The target is the thiamine biosynthesis protein ThiS.

Target sequence: MTITCNGEAVSTTACSLADLLTARLGEPAPPGVAVAVNGEVLPRSVWAAPLLLEGDVVEIVTAVQGG

Starting antibody Fv: VH: EVQLVESGGGLVKPGGSLRLSCAASGYDIDEYVLHWVRQAPGKGLEWIGYIYRLRGLIHYNEKFKTRFTISVDKAKNSAYLQMNSLRAEDTAVYYCTRDNFELTSLDYWGQGTLVTVSS VL: DIQMTQSPSSLSASVGDRVTITCRASEDVFNYLAWYQQKPGKVPKLLIYDASNLQTGVPSRFSGTGSGTDYTLTISSLQPEDVATYFCQQNLFDDHTFGQGTKLEIK

Backbone model:
């Protein structure tokens, strides 16, 4: 399927946020990460659910410390 | 103050059905994931499933997904567990509990409601 | 499906003892691990979230440690009111599995 992730089109086989995060960040629920789908921030407890659909807009926000 | 109150438990014969209710107060039930968990007498905790109504997500432990249905009535700020084809092993105290949005843990529990399935 | 195995299944200890309960996951749960206390006749109560963080109102004698597949709940100095069954739960995977429980008794 094709989704938008942080403003870029992404072709992925991931069905869940956990799968997407594993592919992009190396683990299914990295600390310091928040995820929104279609403008809604989703609680971590649902990240393993097969919630991703064709055309979803995903925003992944990571904590960044200066320095 | 956040509160969850279960009701609807009772005695039912094998093969019967029962609907449990969970009335939430002190928060909007749509905004948090709500779980059902059960505990057979003298036994451990068993996760049944959750609903996150704001996103339309419902997910079940595979053991229950053909017989149990979770729903929410937003107007009543309440969740329900519809249990069908009940068996003796379904005898348990049933809890509704709230998943902490940012902490992925069950921070508020109702008092539980007893379901007894017996001939 | 994730299996959560607690050890021991039961234990007795004296007031003042250091008590350790372990929880092993069949796969890495990445610290998405909670501990609950259930006193006799009461409902479960959250103690520890995210493996090591103490829930508000929980006494500081309780602590959680661990990572990967191996997690530990510690009571640094056992008190009489700590008689309970303790459960771990993983909250990373969509089956939200509980451990089978550890029954703690005094003496």
């Amino acid at each position: 399927m094709t989704i938008t992730c942080n403003g870029e089109a992404v072709s992925t086989t991931a069905c869940s946020l956990a799968d997407l995060l594993t592919a992009r960040l190396g683990e299914p629920a990295p600390p310091g990460v928040a995820v929104a789908v279609n403008g809604e921030v989703l609680p971590r407890s649902v990240w393993a659910a097969p919630l991703l659909l064709e055309g979803d807009v995903v925003e992944i926000v990571t904590a960044v410390q200066g320095g | 103050e956040v509160q969850l109150v279960e009701s609807g438990g009772g005695l039912v014969k094998p093969g019967g059905s029962l609907r449990l209710s969970c009335a939430a107060s002190g928060y909007d039930i749509d905004e948090y994931v709500l779980h059902w968990v059960r505990q057979a007498p003298g036994k451990g905790l068993e996760w049944i499933g959750y609903i996150y109504r704001l996103r339309g997500l419902i997910h079940y432990n595979e053991k229950f997904k053909t017989r149990f249905t979770i729903s929410v009535d937003k107007a009543k700020n309440s969740a329900y567990l519809q249990m069908n084809s009940l068996r003796a092993e379904d005898t348990a105290v049933y809890y509704c509990t709230r998943d902490n949005f940012e902490l992925t843990s069950l921070d508020y529990w109702g008092q539980g409601t007893l379901v007894t399935v017996s001939s | 499906d994730i299996q959560m195995t607690q050890s021991p299944s039961s234990l007795s200890a004296s007031v003042g003892d250091r008590v350790t309960i372990t929880c092993r996951a069949s796969e890495d749960v990445f610290n998405y691990l909670a501990w609950y206390q259930q006193k006799p006749g009461k409902v479960p109560k959250l103690l520890i979230y995210d493996a090591s963080n103490l829930q508000t109102g929980v006494p500081s004698r309780f602590s959680g440690t661990g990572s990967g597949t191996d997690y530990t709940l510690t009571i640094s100095s056992l008190q009489p009111e700590d008689v309970a069954t303790y459960f771990c739960q993983q909250n990373l995977f969509d089956d939200h599995t509980f451990g089978q429980g550890t029954k703690l008794e005094i003496k």

All structures and binding effects described here are computed, and none has been measured.

The first round tries L:F30->H, and predicted binding stays about the same. (H: and L: mark the antibody's heavy and light chains, each numbered sequentially; unprefixed residues are the target's.) In CDR-L1, the phenylalanine rests against E27 and P28. The smaller histidine ring reaches only P28, at no evident cost, and the starting design stays in place.

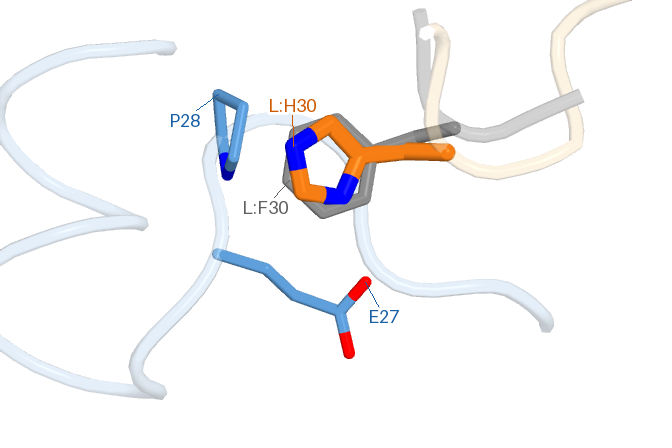
L:F30->H beside E27 and P28, with the old side chain gray, the new one orange and the target's residues blue. Only one of the repeated predictions is pictured each time, with dashes for its possible hydrogen bonds; the text follows the consensus of the predictions, so the two can differ.

Next, H:D99->Q and L:Y32->W together come out behind in the prediction. The CDR-H3 aspartate hydrogen-bonds to S45, while the tyrosine hydrogen-bonds to R44 and the A29 backbone. Glutamine is longer and uncharged, and tryptophan lacks the hydroxyl, so either could disturb these bonds. The variant's own contacts are too uncertain to read.

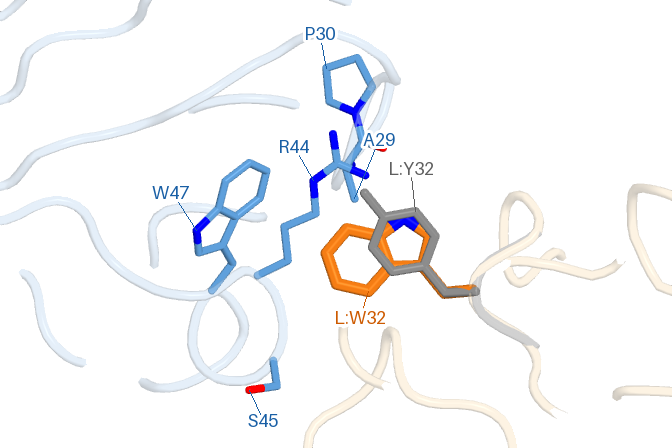
L:Y32->W, overlaid on the earlier pose, near A29, R44 and S45.

Three CDR-H2 replacements, H:Y50->E, H:L54->P and H:R55->S, are predicted to weaken binding. The original residues cover V46, E40 and L42 respectively, and the arginine also forms a salt bridge with D56. No reliable structure emerges, but a charge beside V46, a stiffened loop and a lost salt bridge are all plausible costs.

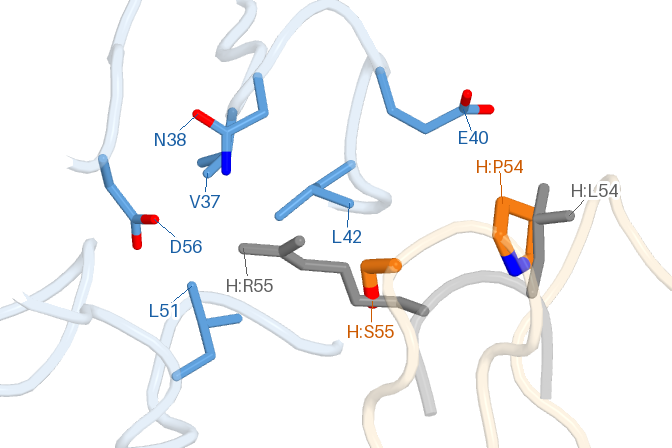
H:R55->S and H:L54->P near E40, L42 and D56.

Pairing H:T104->D with L:Y32->E makes no real difference to the prediction. The glutamate gains a salt bridge with R44 but gives up the tyrosine's bond to the A29 backbone. The aspartate keeps the threonine's contact with R44 and loses S45, while H:F101 slips off V41. The gains and losses may simply cancel.

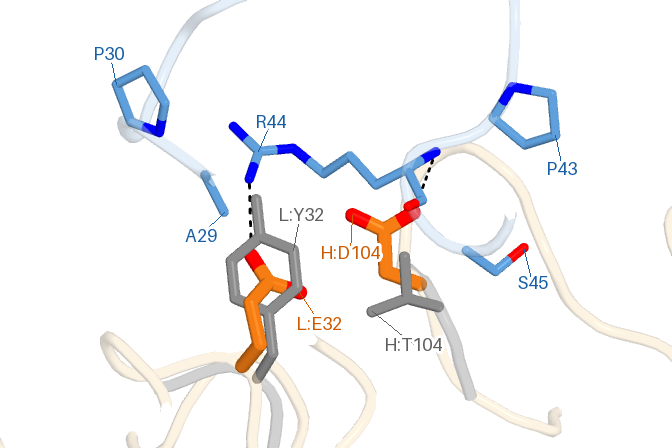
L:Y32->E and H:T104->D near A29, R44 and S45.

With L:F30->K and L:L92->F, the prediction is again level. Both original side chains touch P28, the leucine from CDR-L3. Where the new ones settle is unclear, though phenylalanine would keep a nonpolar surface available to the proline.

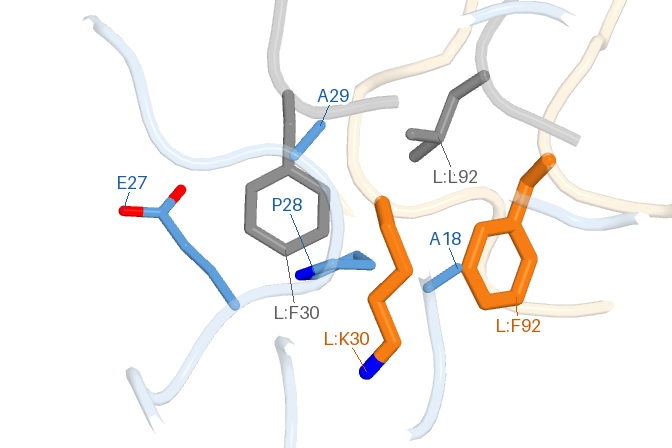
L:L92->F and L:F30->K around E27 and P28.

The combination of H:R55->H and L:H96->S also leaves predicted binding about where it was. It removes the arginine that pairs with D56 and the histidine that hydrogen-bonds to the S45 backbone. The new contacts cannot be resolved, but neither original residue seems indispensable here.

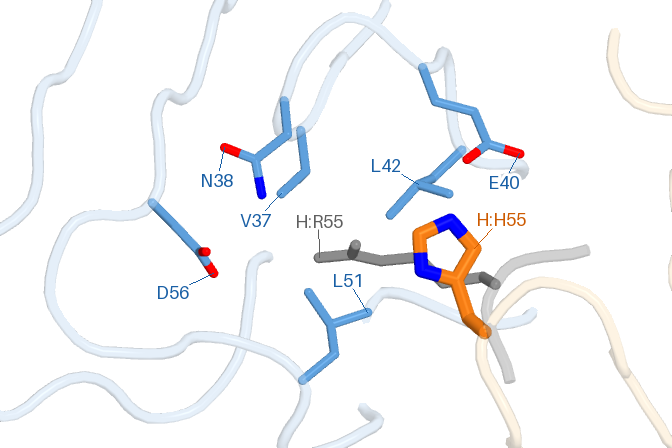
H:R55->H near E40, L42 and D56.

On its own, H:F101->Y has no clear predicted effect. This CDR-H3 ring lies across V41, L42 and P43. Tyrosine preserves the ring, which may be why it is tolerated, although its placement is uncertain.

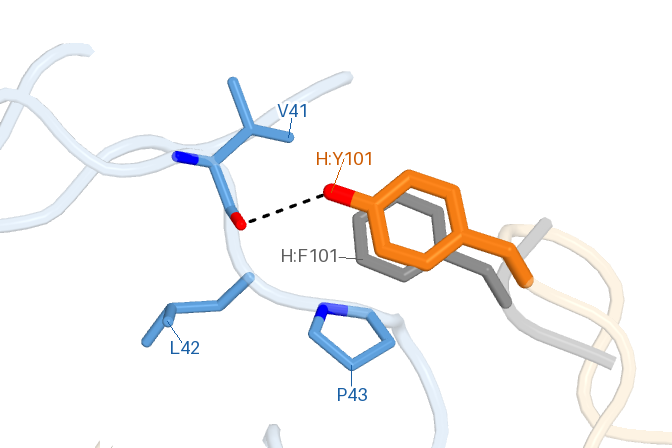
H:F101->Y alongside V41, L42 and P43.

L:F93->V ends in a predicted tie too. The CDR-L3 phenylalanine only grazes A48, whereas valine sits against it. Elsewhere, H:R55 loses its salt bridge with D56, perhaps offsetting the closer fit.

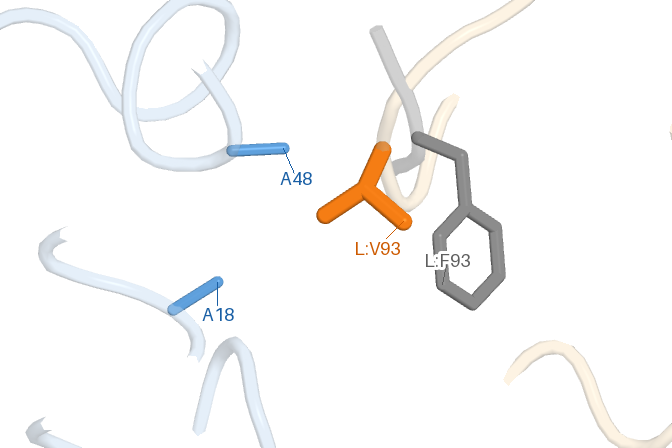
L:F93->V with A18 and A48.

The round combining H:Y50->F, H:Y52->S and H:D99->A falls behind in the prediction. H:Y52 normally hydrogen-bonds to E40 and covers L42, P43 and V46, a span too wide for serine. Alanine cannot make the aspartate's bond to S45, while phenylalanine could still meet V46. Without a dependable model of the complex, the loss cannot be assigned to one replacement.

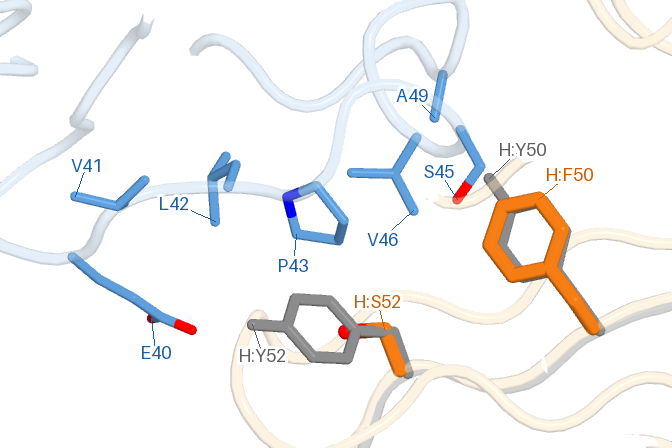
H:Y52->S and H:Y50->F, overlaid on the earlier pose, near E40, L42, P43 and V46.

H:F101->Y returns alongside L:L92->D, and the pair is predicted to weaken binding. Since the tyrosine alone was neutral, suspicion falls on the aspartate. The new contacts are unresolved, but it would put a negative charge where leucine met nonpolar P28, close to acidic E27.

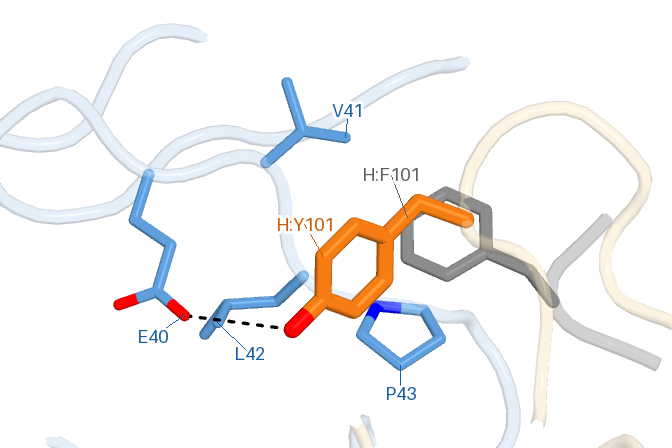
H:F101->Y near E40, V41, L42 and P43.

Together, H:Y52->V and L:F30->Y come out ahead in the prediction, giving a new best design so far. L:Y30 keeps the ring contacts with E27 and P28. Valine holds only V46, giving up E40, L42 and P43. Elsewhere, H:H59 reaches A49 and H:T104 hydrogen-bonds to R44, while H:L57 leaves V46. These shifts may contribute, but the direct contacts do not explain the gain.

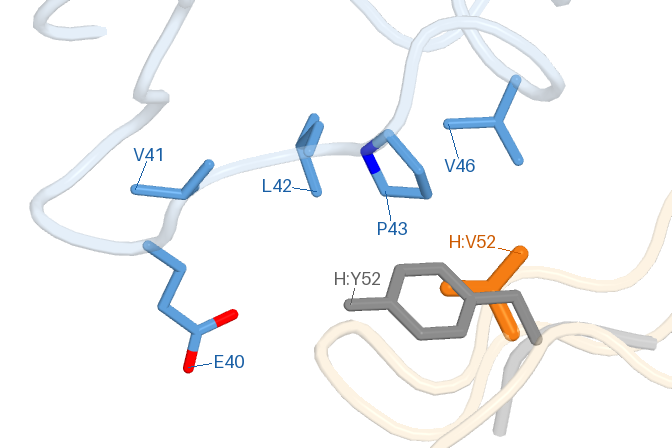
H:Y52->V near E40, L42, P43 and V46.

From there, H:H59->Y, H:E102->Q and L:Y30->N are predicted to weaken binding sharply. The histidine touched A49, the glutamate brushed R44, and the tyrosine covered E27 and P28. The variant cannot be placed with confidence. Crowding at A49, a lost negative charge near R44 or the missing ring at P28 could each be responsible.

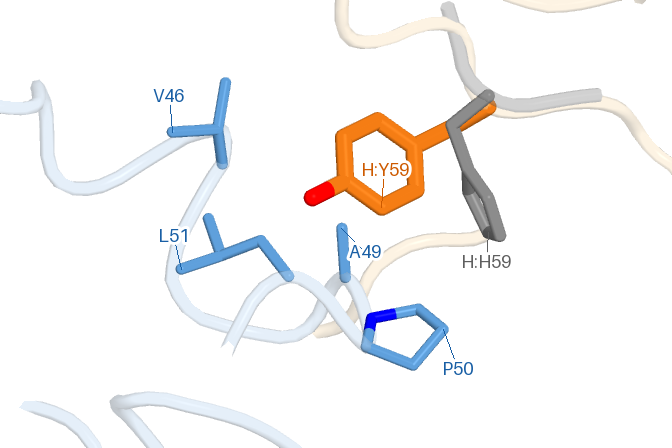
H:H59->Y, overlaid on the earlier pose, near V46, A49, P50 and L51.

L:Y32->N with L:D94->L is predicted to strengthen binding, and both replacements carry forward. Asparagine still hydrogen-bonds to R44, though it leaves A29. In CDR-L3, the aspartate touched only A48, while leucine covers A48 and A49. A nonpolar side chain should suit two alanines better than a charge does, and this may outweigh the loss of the H:H59 contact with A49 and the H:T104 bond to R44.

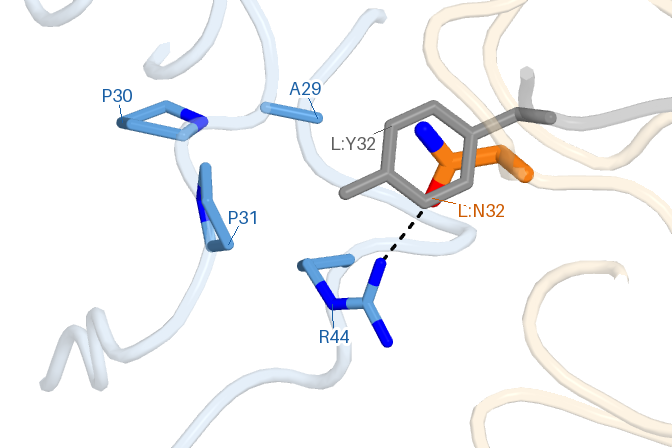
L:Y32->N near A29, P30 and R44.

The set H:R55->K, L:Y30->T and L:F93->H trails the best design so far in the prediction. Lysine keeps the D56 salt bridge but loses the arginine's contact with L53 and its bond to the L51 backbone. Threonine makes no lasting contact where the ring met E27 and P28. Histidine skims A48 just as phenylalanine did, so the first two replacements are the likelier causes.

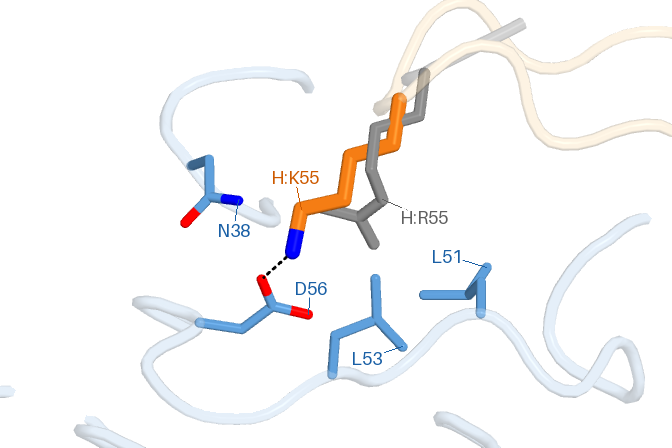
H:R55->K near L51, L53 and D56.

Restoring the original residue with H:V52->Y comes out ahead in the prediction and is kept. Tyrosine retains V46, adds P43 and hydrogen-bonds to E40. A few neighboring contacts go, but H:L54 now meets E40, and H:R55 touches L42 and forms a salt bridge with E40. This suggests that the earlier gain owed more to L:F30->Y than to valine, although the surrounding design has since changed.

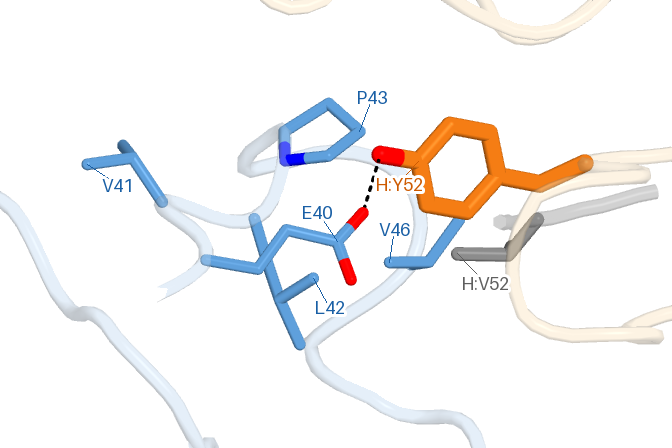
H:V52->Y near E40, L42, P43 and V46.

H:I29->D, H:T104->N and L:Q55->H together are predicted to strengthen binding, and all three are retained. Only position H:104 touches the target consistently. There, asparagine stays against R44 and hydrogen-bonds to the S45 backbone, making it the likeliest contributor, though it is never tried alone. H:Y52 also spreads onto L42 and H:R55 bonds to the V37 backbone, while L:N32 loses its bond to R44 and H:L57 leaves L51.

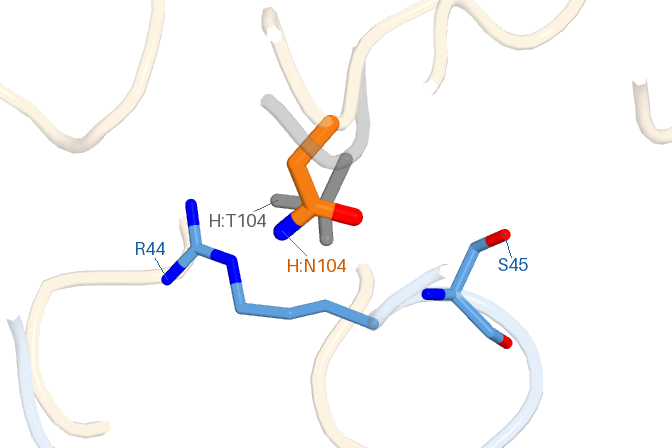
H:T104->N beside R44 and S45.

That design is the best overall, far ahead of the start in the prediction, with moderate confidence in its modelled interface. It carries H:I29->D, H:T104->N, L:F30->Y, L:Y32->N, L:Q55->H and L:D94->L.

Final design: VH: EVQLVESGGGLVKPGGSLRLSCAASGYDDDEYVLHWVRQAPGKGLEWIGYIYRLRGLIHYNEKFKTRFTISVDKAKNSAYLQMNSLRAEDTAVYYCTRDNFELNSLDYWGQGTLVTVSS VL: DIQMTQSPSSLSASVGDRVTITCRASEDVYNNLAWYQQKPGKVPKLLIYDASNLHTGVPSRFSGTGSGTDYTLTISSLQPEDVATYFCQQNLFLDHTFGQGTKLEIK

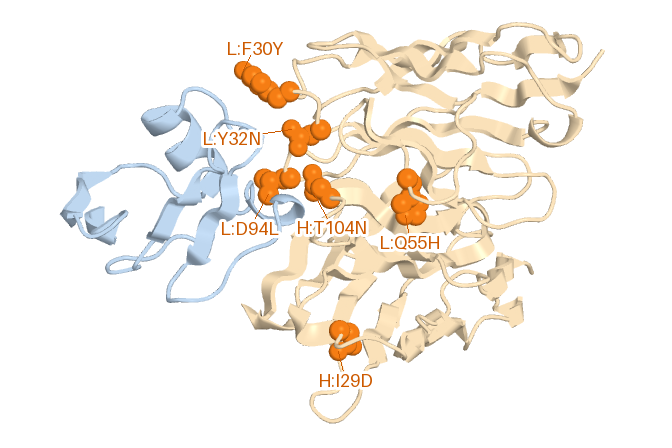
The final complex, with the target pale blue, the binder pale orange and side chains that differ from the start as orange spheres.

The predictions favor a binder that covers the stretch from E40 to V46 with aromatic rings. Tyrosine at H:52 has the clearest support, bonding to E40 while lying over L42, P43 and V46. H:Y50 adds cover on V46, and either phenylalanine or tyrosine serves at H:101. Around R44 and S45, the favored design uses polar partners: H:D99, H:N104 and L:H96 hydrogen-bond to S45, and L:D50 forms a salt bridge with R44. Arginine at H:55 pairs with E40, although histidine was tolerated earlier.

The flanking patches appear to prefer nonpolar surfaces, with a tyrosine ring at L:30 and leucine at L:92 against P28, and leucine at L:94 over A48 and A49. The predictions argue against an acid at L:92. More tentatively, because these changes came only in combinations, they discourage small polar residues at L:30, replacing H:D99, and stripping CDR-H2 of its large side chains.